Computed interface of a nanobody with a BRCT domain-containing protein from Vagococcus

The target is a BRCT domain-containing protein from Vagococcus, possibly one domain of a longer chain, with this sequence: MNIKNETVVFTGTLITMSRKQAQALVFSLGGKIQKNISKSTTILVVGNLQGDLFTEKVSSKKIETAIKINDKQESIKMIDEKTFFSLIKDNLYLLHSNL
The binder is a nanobody of 125 residues, and its starting sequence is: QVQLVESGGGLVQAGGSLRLSCAASGRTSRIKYVGWFRQAPGKEREFVAAINWSDGSTYYADSVKGRFTISRDNAKNTVYLQMNSLKPEDTAVYYCAATLIEIRSPSDSGYYLYWGQGTQVTVSS

Predicted complex (target, then binder):
Amino acid sequence: MNIKNETVVFTGTLITMSRKQAQALVFSLGGKIQKNISKSTTILVVGNLQGDLFTEKVSSKKIETAIKINDKQESIKMIDEKTFFSLIKDNLYLLHSNL
Amino acid sequence: QVQLVESGGGLVQAGGSLRLSCAASGRTSRIKYVGWFRQAPGKEREFVAAINWSDGSTYYADSVKGRFTISRDNAKNTVYLQMNSLKPEDTAVYYCAATLIEIRSPSDSGYYLYWGQGTQVTVSS
Repeated sequence: MNIKNETVVFTGTLITMSRKQAQALVFSLGGKIQKNISKSTTILVVGNLQGDLFTEKVSSKKIETAIKINDKQESIKMIDEKTFFSLIKDNLYLLHSNL
Repeated sequence: QVQLVESGGGLVQAGGSLRLSCAASGRTSRIKYVGWFRQAPGKEREFVAAINWSDGSTYYADSVKGRFTISRDNAKNTVYLQMNSLKPEDTAVYYCAATLIEIRSPSDSGYYLYWGQGTQVTVSS
């Protein structure tokens, strides 16, 4: 997956870095950042969610919106923070390999 | 969007075996992982096993490795948990759960979006 073709939204709290730092990584690799989910979104990165301890339900409105968009066009990949870091690592290797 | 129904729980003697089933229905093509979790009275819910829906890769809690096997029948949209060499400490309500999120740590229950109602497993000594 090449980040330069992706439009990325974040939800929840990342454990390893700030949202601003994560967004800077995406931008530096040529990707696009959005604050909110849209039909042009291709990746939703799901960090730690503040859920209800009694139900453990996922409460992010961004996840719900992504599911609804995917019902029609199947265009948004939802990934966890660890998968996001693997994507960054792979794109850095791609850039290095093309030198 | 995804419904999960567990079955196969019951009472069994220590050392015995049970097979749990989780039947998935609805929009199952988008599932990324199905996992089994369990909760004993007075304890927190804990991870048991998970299977990647597309490539069949499996993941197990250390406490069940070598005794439990998770598998999938793609034709039936059903996930199984074969539980062998059962111990009294395995007594719990077992829940099937599914996620649409591509995850690298399938043991985190917070990423699972759909949950079954649970099936009781009781292991007597």

Structures and outcomes alike are computed: the interfaces are model-generated, and effects on binding are predicted from them, not measured. Residues are numbered sequentially along each chain, so the nanobody numbers follow no antibody scheme.

The site on the target combines greasy and charged ground. Ile63 and Ile67 lie on a helix that continues to Asn70 and Asp71, with Glu74 in the loop beyond. Val46, Met78 and Ile79 are strand residues. Gly47, Leu49 and Gln50 belong to one loop, Asp80 to another, and Lys82 and Thr83 begin a further helix.

In the starting design, two CDR1 arginines of the binder face the acidic patch: Arg27 forms a salt bridge with target Asp71, and Arg30 forms salt bridges with Asp71 and Glu74. CDR3 covers the rest. Binder Leu100 and Ile101 rest on the hydrophobic strand and helix residues, the backbone of Glu102 pairs with the backbone of Met78 and Asp80, and Ile103 lies against Asp80. Further along, Arg104 reaches Lys82, Thr83 and Ser86, Tyr111 hydrogen-bonds to the backbone of Val46, and Leu113 meets Ile63. Each edit below is made on the current lead, which at the outset is this starting design.

Consider Y114L, which is predicted to worsen binding by a large margin. Tyr114 sits at the end of the binder's CDR3 and has only a slight contact with target Ile67. With leucine there, the modelling settles on no trustworthy arrangement, so there are no new contacts to compare. Losing the aromatic ring may matter, but the contacts cannot show it. The starting design remains the current lead.

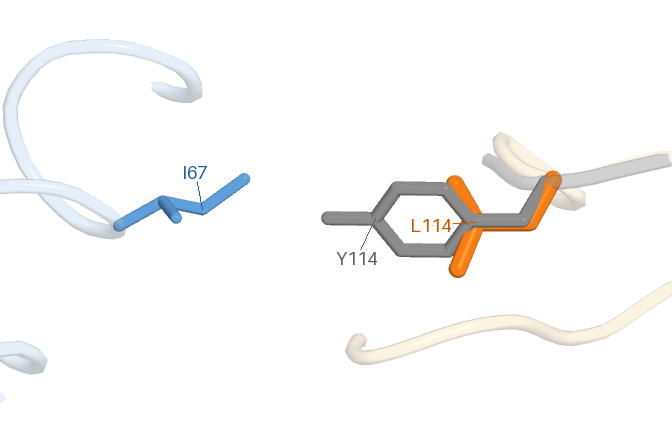
Close-up of Y114L laid onto the earlier design's pose, with the old side chain in gray, the new one in orange and target residue Ile67 in blue. Each close-up shows one of several predicted models, with close polar atoms joined by dashes; the description keeps to bonds found in a majority of the models.

Carrying R104E, the binder is, by prediction, about unchanged in binding relative to the current lead. Arg104, in CDR3, lies against target Lys82 and Thr83, hydrogen-bonds to Ser86, and makes a backbone hydrogen bond to Asp80. Glutamate keeps all of these, while neighbouring Glu102 loses its backbone hydrogen bond to Thr83. A negative charge near Lys82 is plausible chemistry, which may help explain why the charge reversal is tolerated. The lead does not change.

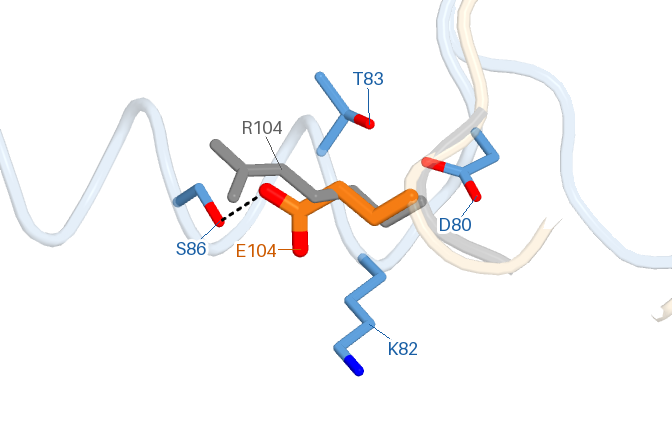
Close-up of R104E with target residues Asp80, Lys82, Thr83 and Ser86.

Were the binder to take on R104I, the predicted result would be a large loss of binding. This is the same CDR3 position, where arginine touches Lys82 and Thr83 and hydrogen-bonds to Ser86. Isoleucine yields no dependable placement against the target, so its contacts cannot be read. A likely factor is that a greasy side chain can neither hydrogen-bond nor pair with charge in these polar surroundings. The edit is not carried forward.

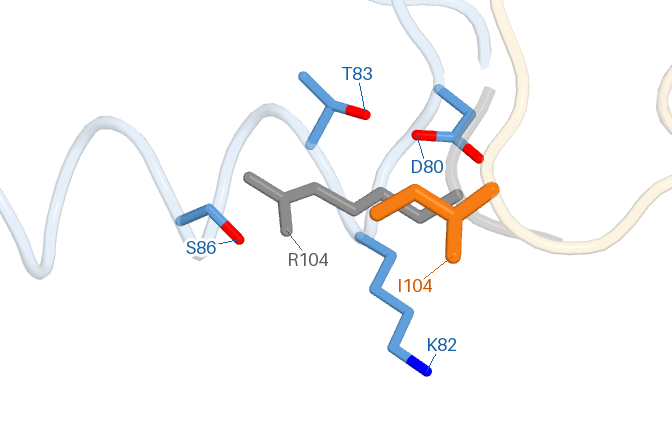
Close-up of R104I with target residues Asp80, Lys82, Thr83 and Ser86.

What is modeled in this case is R104G, and it appears to enhance predicted binding to the target. Glycine gives up the side-chain contacts with Lys82 and Thr83 and the hydrogen bond to Ser86. In their place, the backbone of residue 104 hydrogen-bonds to both Asp80 and Thr83, where the arginine version had only the Asp80 bond. The inference is that the backbone does the useful work here and a side chain is dispensable. The design with Gly104 becomes the current lead.

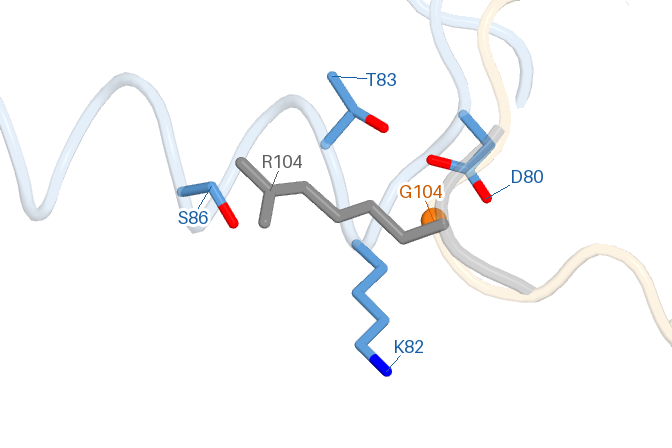
Close-up of R104G with target residues Asp80, Lys82, Thr83 and Ser86.

Record for L113W. Predicted outcome: a large loss of affinity. Leu113, near the end of CDR3, touches target Ile63 only lightly in the current lead. Tryptophan makes fuller contact, reaching both Leu49 and Ile63. Elsewhere, however, binder Arg27 loses its packing against Asp71, and Leu100 no longer rests on Met78. The much larger side chain may be disturbing its neighbours, so that local contact is gained at the expense of the wider interface. The Gly104 design stays in the lead.

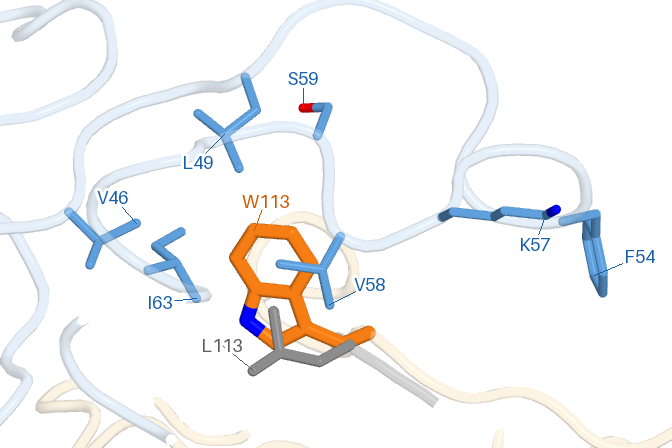
Close-up of L113W with target residues Val46, Leu49, Phe54, Lys57, Val58, Ser59 and Ile63.

Y111F within the binding region of the binder strongly disfavors binding to the target, according to the prediction. Tyr111 is a CDR3 residue that hydrogen-bonds through its side chain to the backbone of Val46 and lies against Val46, Gly47 and Asp80. Phenylalanine lacks the hydroxyl, so the hydrogen bond goes, and only the contact with Asp80 remains. The whole pose also shifts: Ile103 gains backbone pairing with Met78 and Asp80 and contact with Ile79, while Arg27, Leu100 and Glu102 each lose a contact. The missing hydroxyl is a probable contributor, though the shift prevents a clean attribution. Tyr111 is retained.

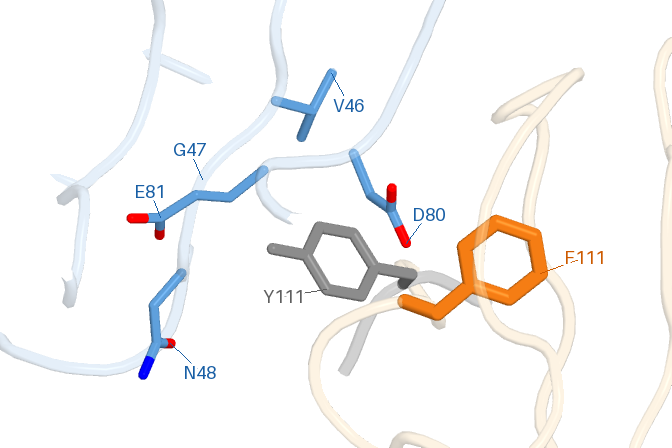
Close-up of Y111F with target residues Val46, Gly47, Asn48, Asp80 and Glu81.

Consider L113S, which is predicted to worsen binding by a large margin. The leucine's light touch on target Ile63 disappears, and serine makes no lasting contact of its own. Binder Leu100 also loses its place against Met78. Serine is small and polar, a poor match for a neighbourhood containing Ile63, which probably accounts for part of the loss. The current lead keeps its leucine.

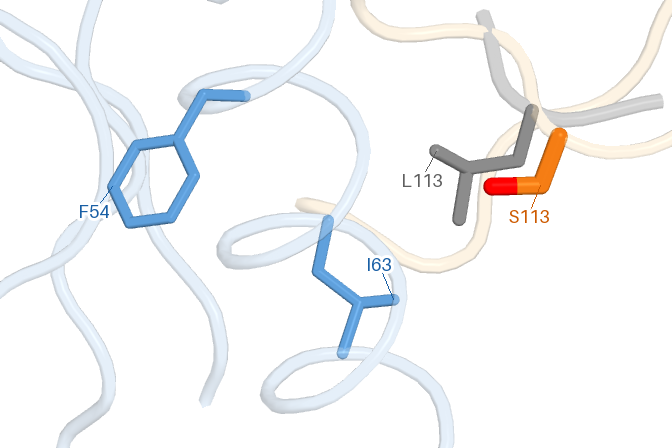
Close-up of L113S with target residues Phe54 and Ile63.

Carrying G110Q, the binder is predicted to be improved in binding relative to the current lead. Gly110 lies in CDR3 just before Tyr111 and only grazes target Leu49. Glutamine's side chain hydrogen-bonds to the backbone of Leu49 and Gln50 and rests against Gln50. Tyr111 gains contact with Leu49 but gives up its hydrogen bond to the Val46 backbone, and Ile101 loses contact with Asp80. The new polar side chain probably more than repays those losses by engaging exposed loop backbone. The current lead now carries both Gly104 and Gln110.

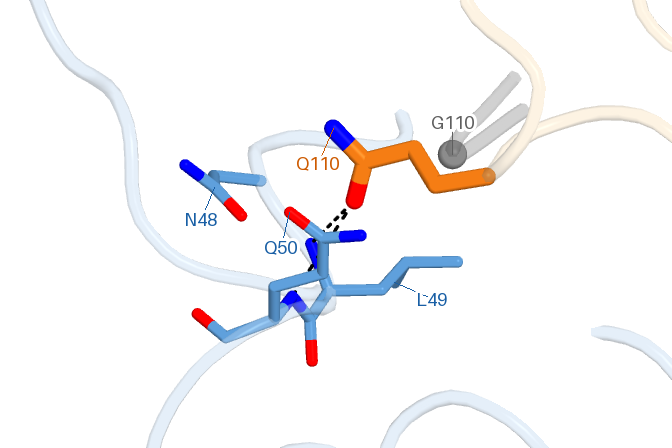
Close-up of G110Q with target residues Asn48, Leu49 and Gln50.

Were the binder to take on Q110V, the predicted result would be a loss of binding. Gln110 holds the target loop by hydrogen bonds to the backbone of Leu49 and Gln50. Valine cannot form them with its side chain and keeps only a faint contact with Leu49, while Tyr111 also loses its contact with that leucine. The lost hydrogen bonding is the likeliest reason. Glutamine stays at position 110.

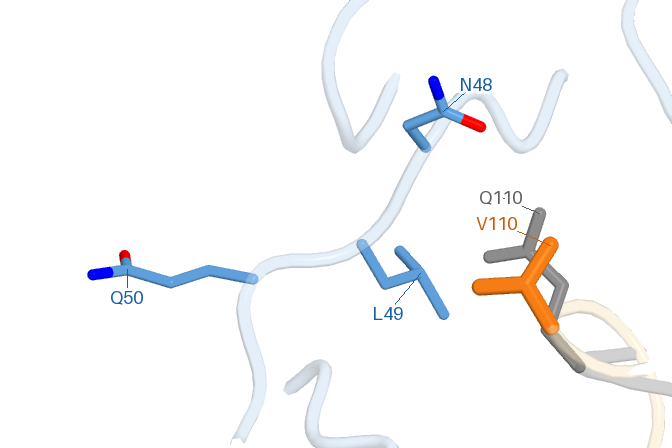
Close-up of Q110V with target residues Asn48, Leu49 and Gln50.

What is modeled in this case is L113V, and it appears to impair predicted binding to the target. In the current lead, CDR3 residue Leu113 makes light contact with both Ile63 and Ile67 on the target helix. Valine, also hydrophobic but smaller, touches only Ile67, and lightly. The change in contact is modest, but reduced reach over the greasy helix is a reasonable explanation. The lead is unaltered.

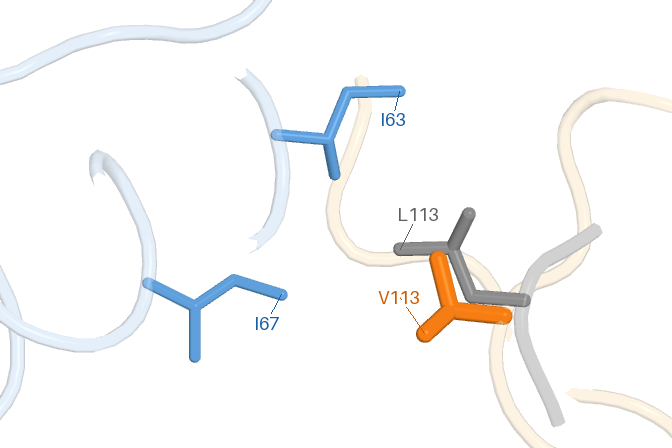
Close-up of L113V with target residues Ile63 and Ile67.

Record for I103F. Predicted outcome: a large loss of affinity. Ile103, in the middle of CDR3, lies against target Asp80, and phenylalanine does so too. Binder Leu113 even gains firmer contact with Ile63. Nothing in these contacts accounts for the size of the drop. The bulkier aromatic ring may fit poorly, but that is only a guess. Ile103 remains in the lead.

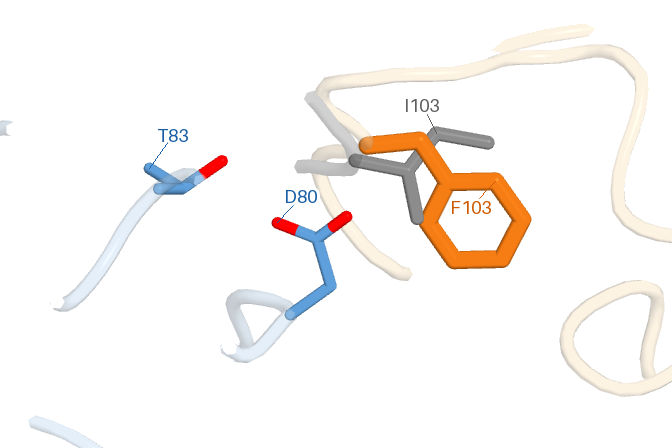
Close-up of I103F with target residues Asp80 and Thr83.

Q110L within the binding region of the binder strongly disfavors binding to the target, again as a prediction. Leucine is close to glutamine in size but has no polar group, and it makes no lasting contact with the target. Both hydrogen bonds to the loop backbone vanish. Tyr111 recovers its hydrogen bond to the Val46 backbone but loses contact with Leu49. Since similar bulk does not compensate, polarity appears to be what matters at this position. Gln110 is kept.

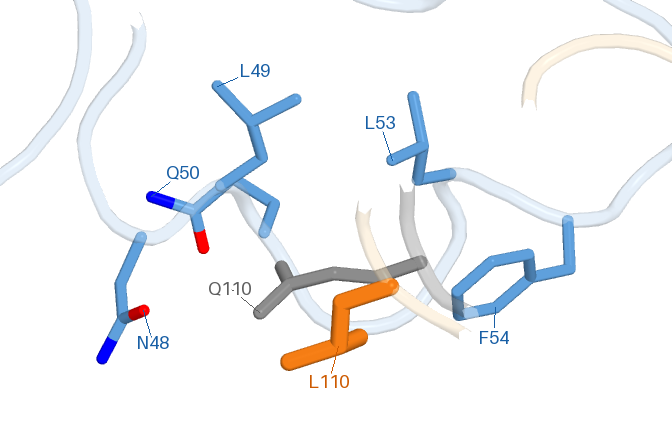
Close-up of Q110L with target residues Asn48, Leu49, Gln50, Leu53 and Phe54.

Consider Y114F, which is predicted to leave binding about as it was. Tyr114, at the end of CDR3, makes only slight contact with target Ile67, and phenylalanine makes none that persists. The edit removes a hydroxyl and keeps the aromatic ring, so the hydroxyl seems to contribute little here. The current lead stands, with its tyrosine.

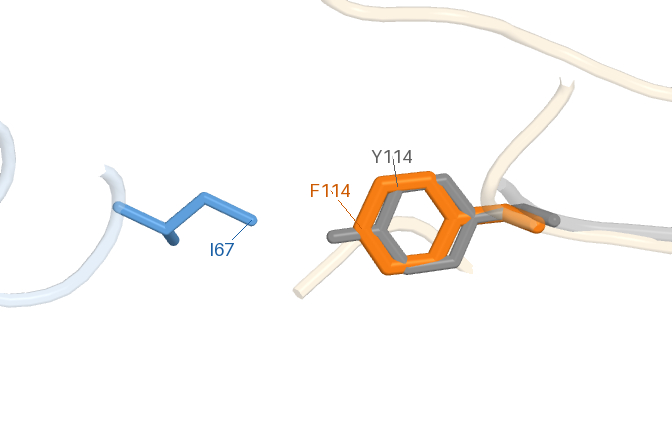
Close-up of Y114F with target residue Ile67.

Carrying S57I, the binder is predicted to be about unchanged in binding relative to the current lead. Ser57 is in CDR2, away from the interface, and neither serine nor the larger, greasier isoleucine makes a lasting contact with the target. A position without contact has little direct means of influencing binding, which is consistent with the result. The edit is not taken up.

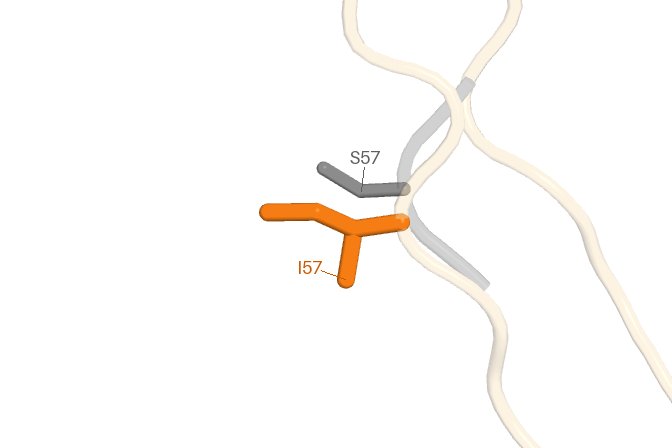
Close-up of S57I, with no target residue near enough to be drawn.

Were the binder to take on R30Q, the predicted result would be essentially no change in binding. Arg30, in CDR1, forms salt bridges with target Asp71 and Glu74 and lies against Asn70 and Glu74. Glutamine is uncharged, so both salt bridges go, as does the contact with Glu74; what remains is contact with Asn70 and a hydrogen bond to Asp71. Binder Leu100 also loses contact with Met78. The surviving polar contacts may be enough to offset the missing charge. The current lead keeps Arg30.

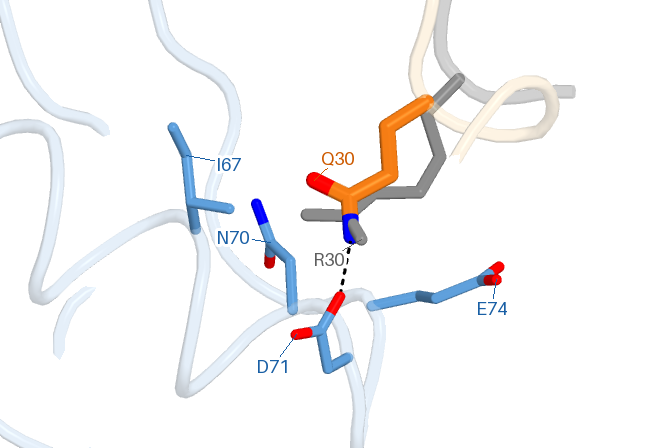
Close-up of R30Q with target residues Ile67, Asn70, Asp71 and Glu74.

What is modeled in this case is L113I, and it appears to leave predicted binding to the target about the same. Leucine touches Ile63 and Ile67 lightly; isoleucine gives up the first and rests more firmly on the second. The two side chains are equal in size and both hydrophobic, which plausibly explains why one can stand in for the other. Leu113 stays in the lead.

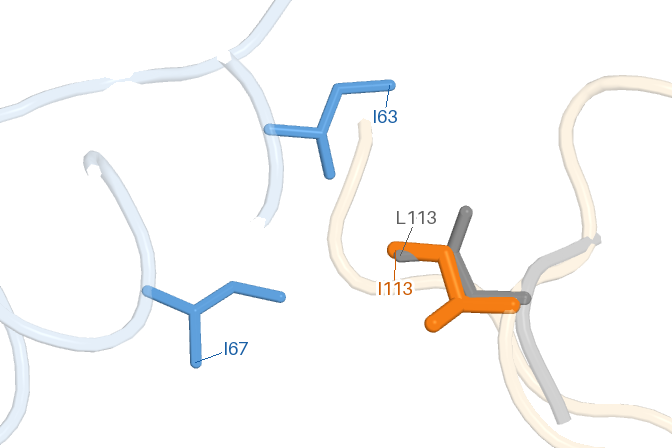
Close-up of L113I with target residues Ile63 and Ile67.

Record for I103Y. Predicted outcome: a large loss of affinity. Ile103 lies against target Asp80, but with tyrosine the modelling gives no reliable pose, so the cause cannot be traced through contacts. Tyrosine is larger than isoleucine and aromatic, and a poor fit is possible. The current lead is unchanged.

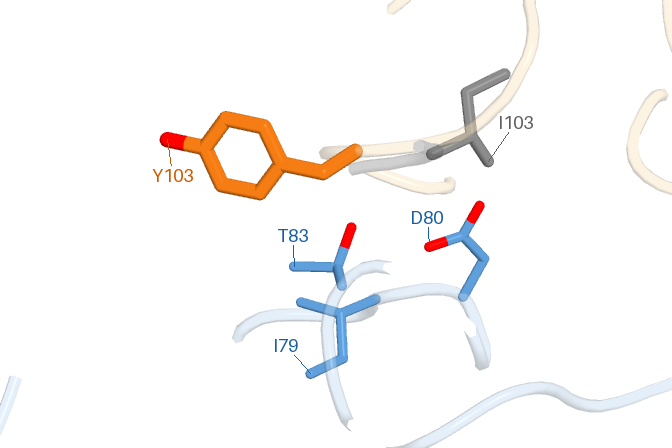
Close-up of I103Y with target residues Ile79, Asp80 and Thr83.

The best design overall is therefore the starting nanobody with R104G + G110Q, predicted to bind far better than the starting design. Its sequence is: QVQLVESGGGLVQAGGSLRLSCAASGRTSRIKYVGWFRQAPGKEREFVAAINWSDGSTYYADSVKGRFTISRDNAKNTVYLQMNSLKPEDTAVYYCAATLIEIGSPSDSQYYLYWGQGTQVTVSS

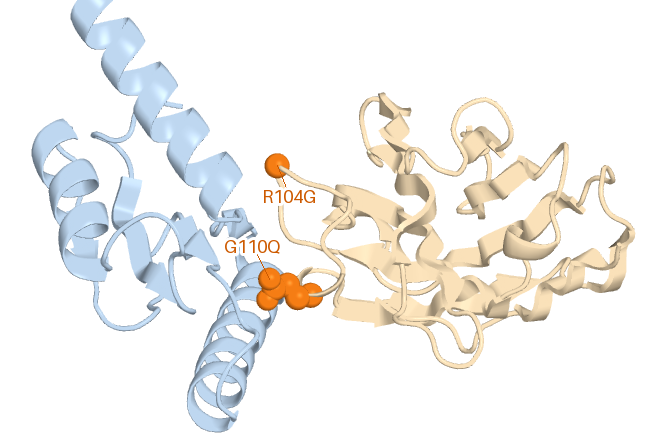
The whole final complex, with the target in pale blue, the binder in pale orange, and the side chains that differ from the start as orange spheres.

What this target wants, as far as the predictions go, is a CDR3 that follows its strand and loops closely, with CDR1 addressing the acidic patch. In the final model, Leu100 and Ile101 cover Ile67, Val46, Met78 and Ile79, while the backbone of Glu102 pairs with Met78 and Asp80. These three positions were never edited, so their importance is inferred from contacts alone.

At position 104, the predictions favor glycine, whose backbone serves Asp80 and Thr83; arginine and glutamate rank about equally behind it, and isoleucine is best avoided. Position 110 favors glutamine, which can hydrogen-bond to the backbone of the Leu49 and Gln50 loop; valine and leucine cannot, and both lose. Tyr111 is best kept, since phenylalanine fares much worse, although a shifted pose clouds the reason.

Position 113 favors a medium-sized hydrophobic side chain facing Ile63 and Ile67. Leucine and isoleucine rank alike, valine falls short, and serine and tryptophan are predicted to cost much more. Ile103 is best left alone, because both aromatic replacements do badly for reasons the contacts do not settle. At position 114 an aromatic residue looks advisable, with or without the hydroxyl.

In CDR1, a polar side chain at position 30 that can reach Asp71 appears sufficient, with or without a charge. Arg27 supplies another salt bridge to Asp71 but was not tested directly. Position 57 lies outside the interface, and the one edit tried there gives no reason to expect a gain. The broad advice is to offer polar groups to exposed loop backbone, keep moderate hydrophobic side chains over the isoleucines, and avoid bulk or grease where the surroundings do not call for it.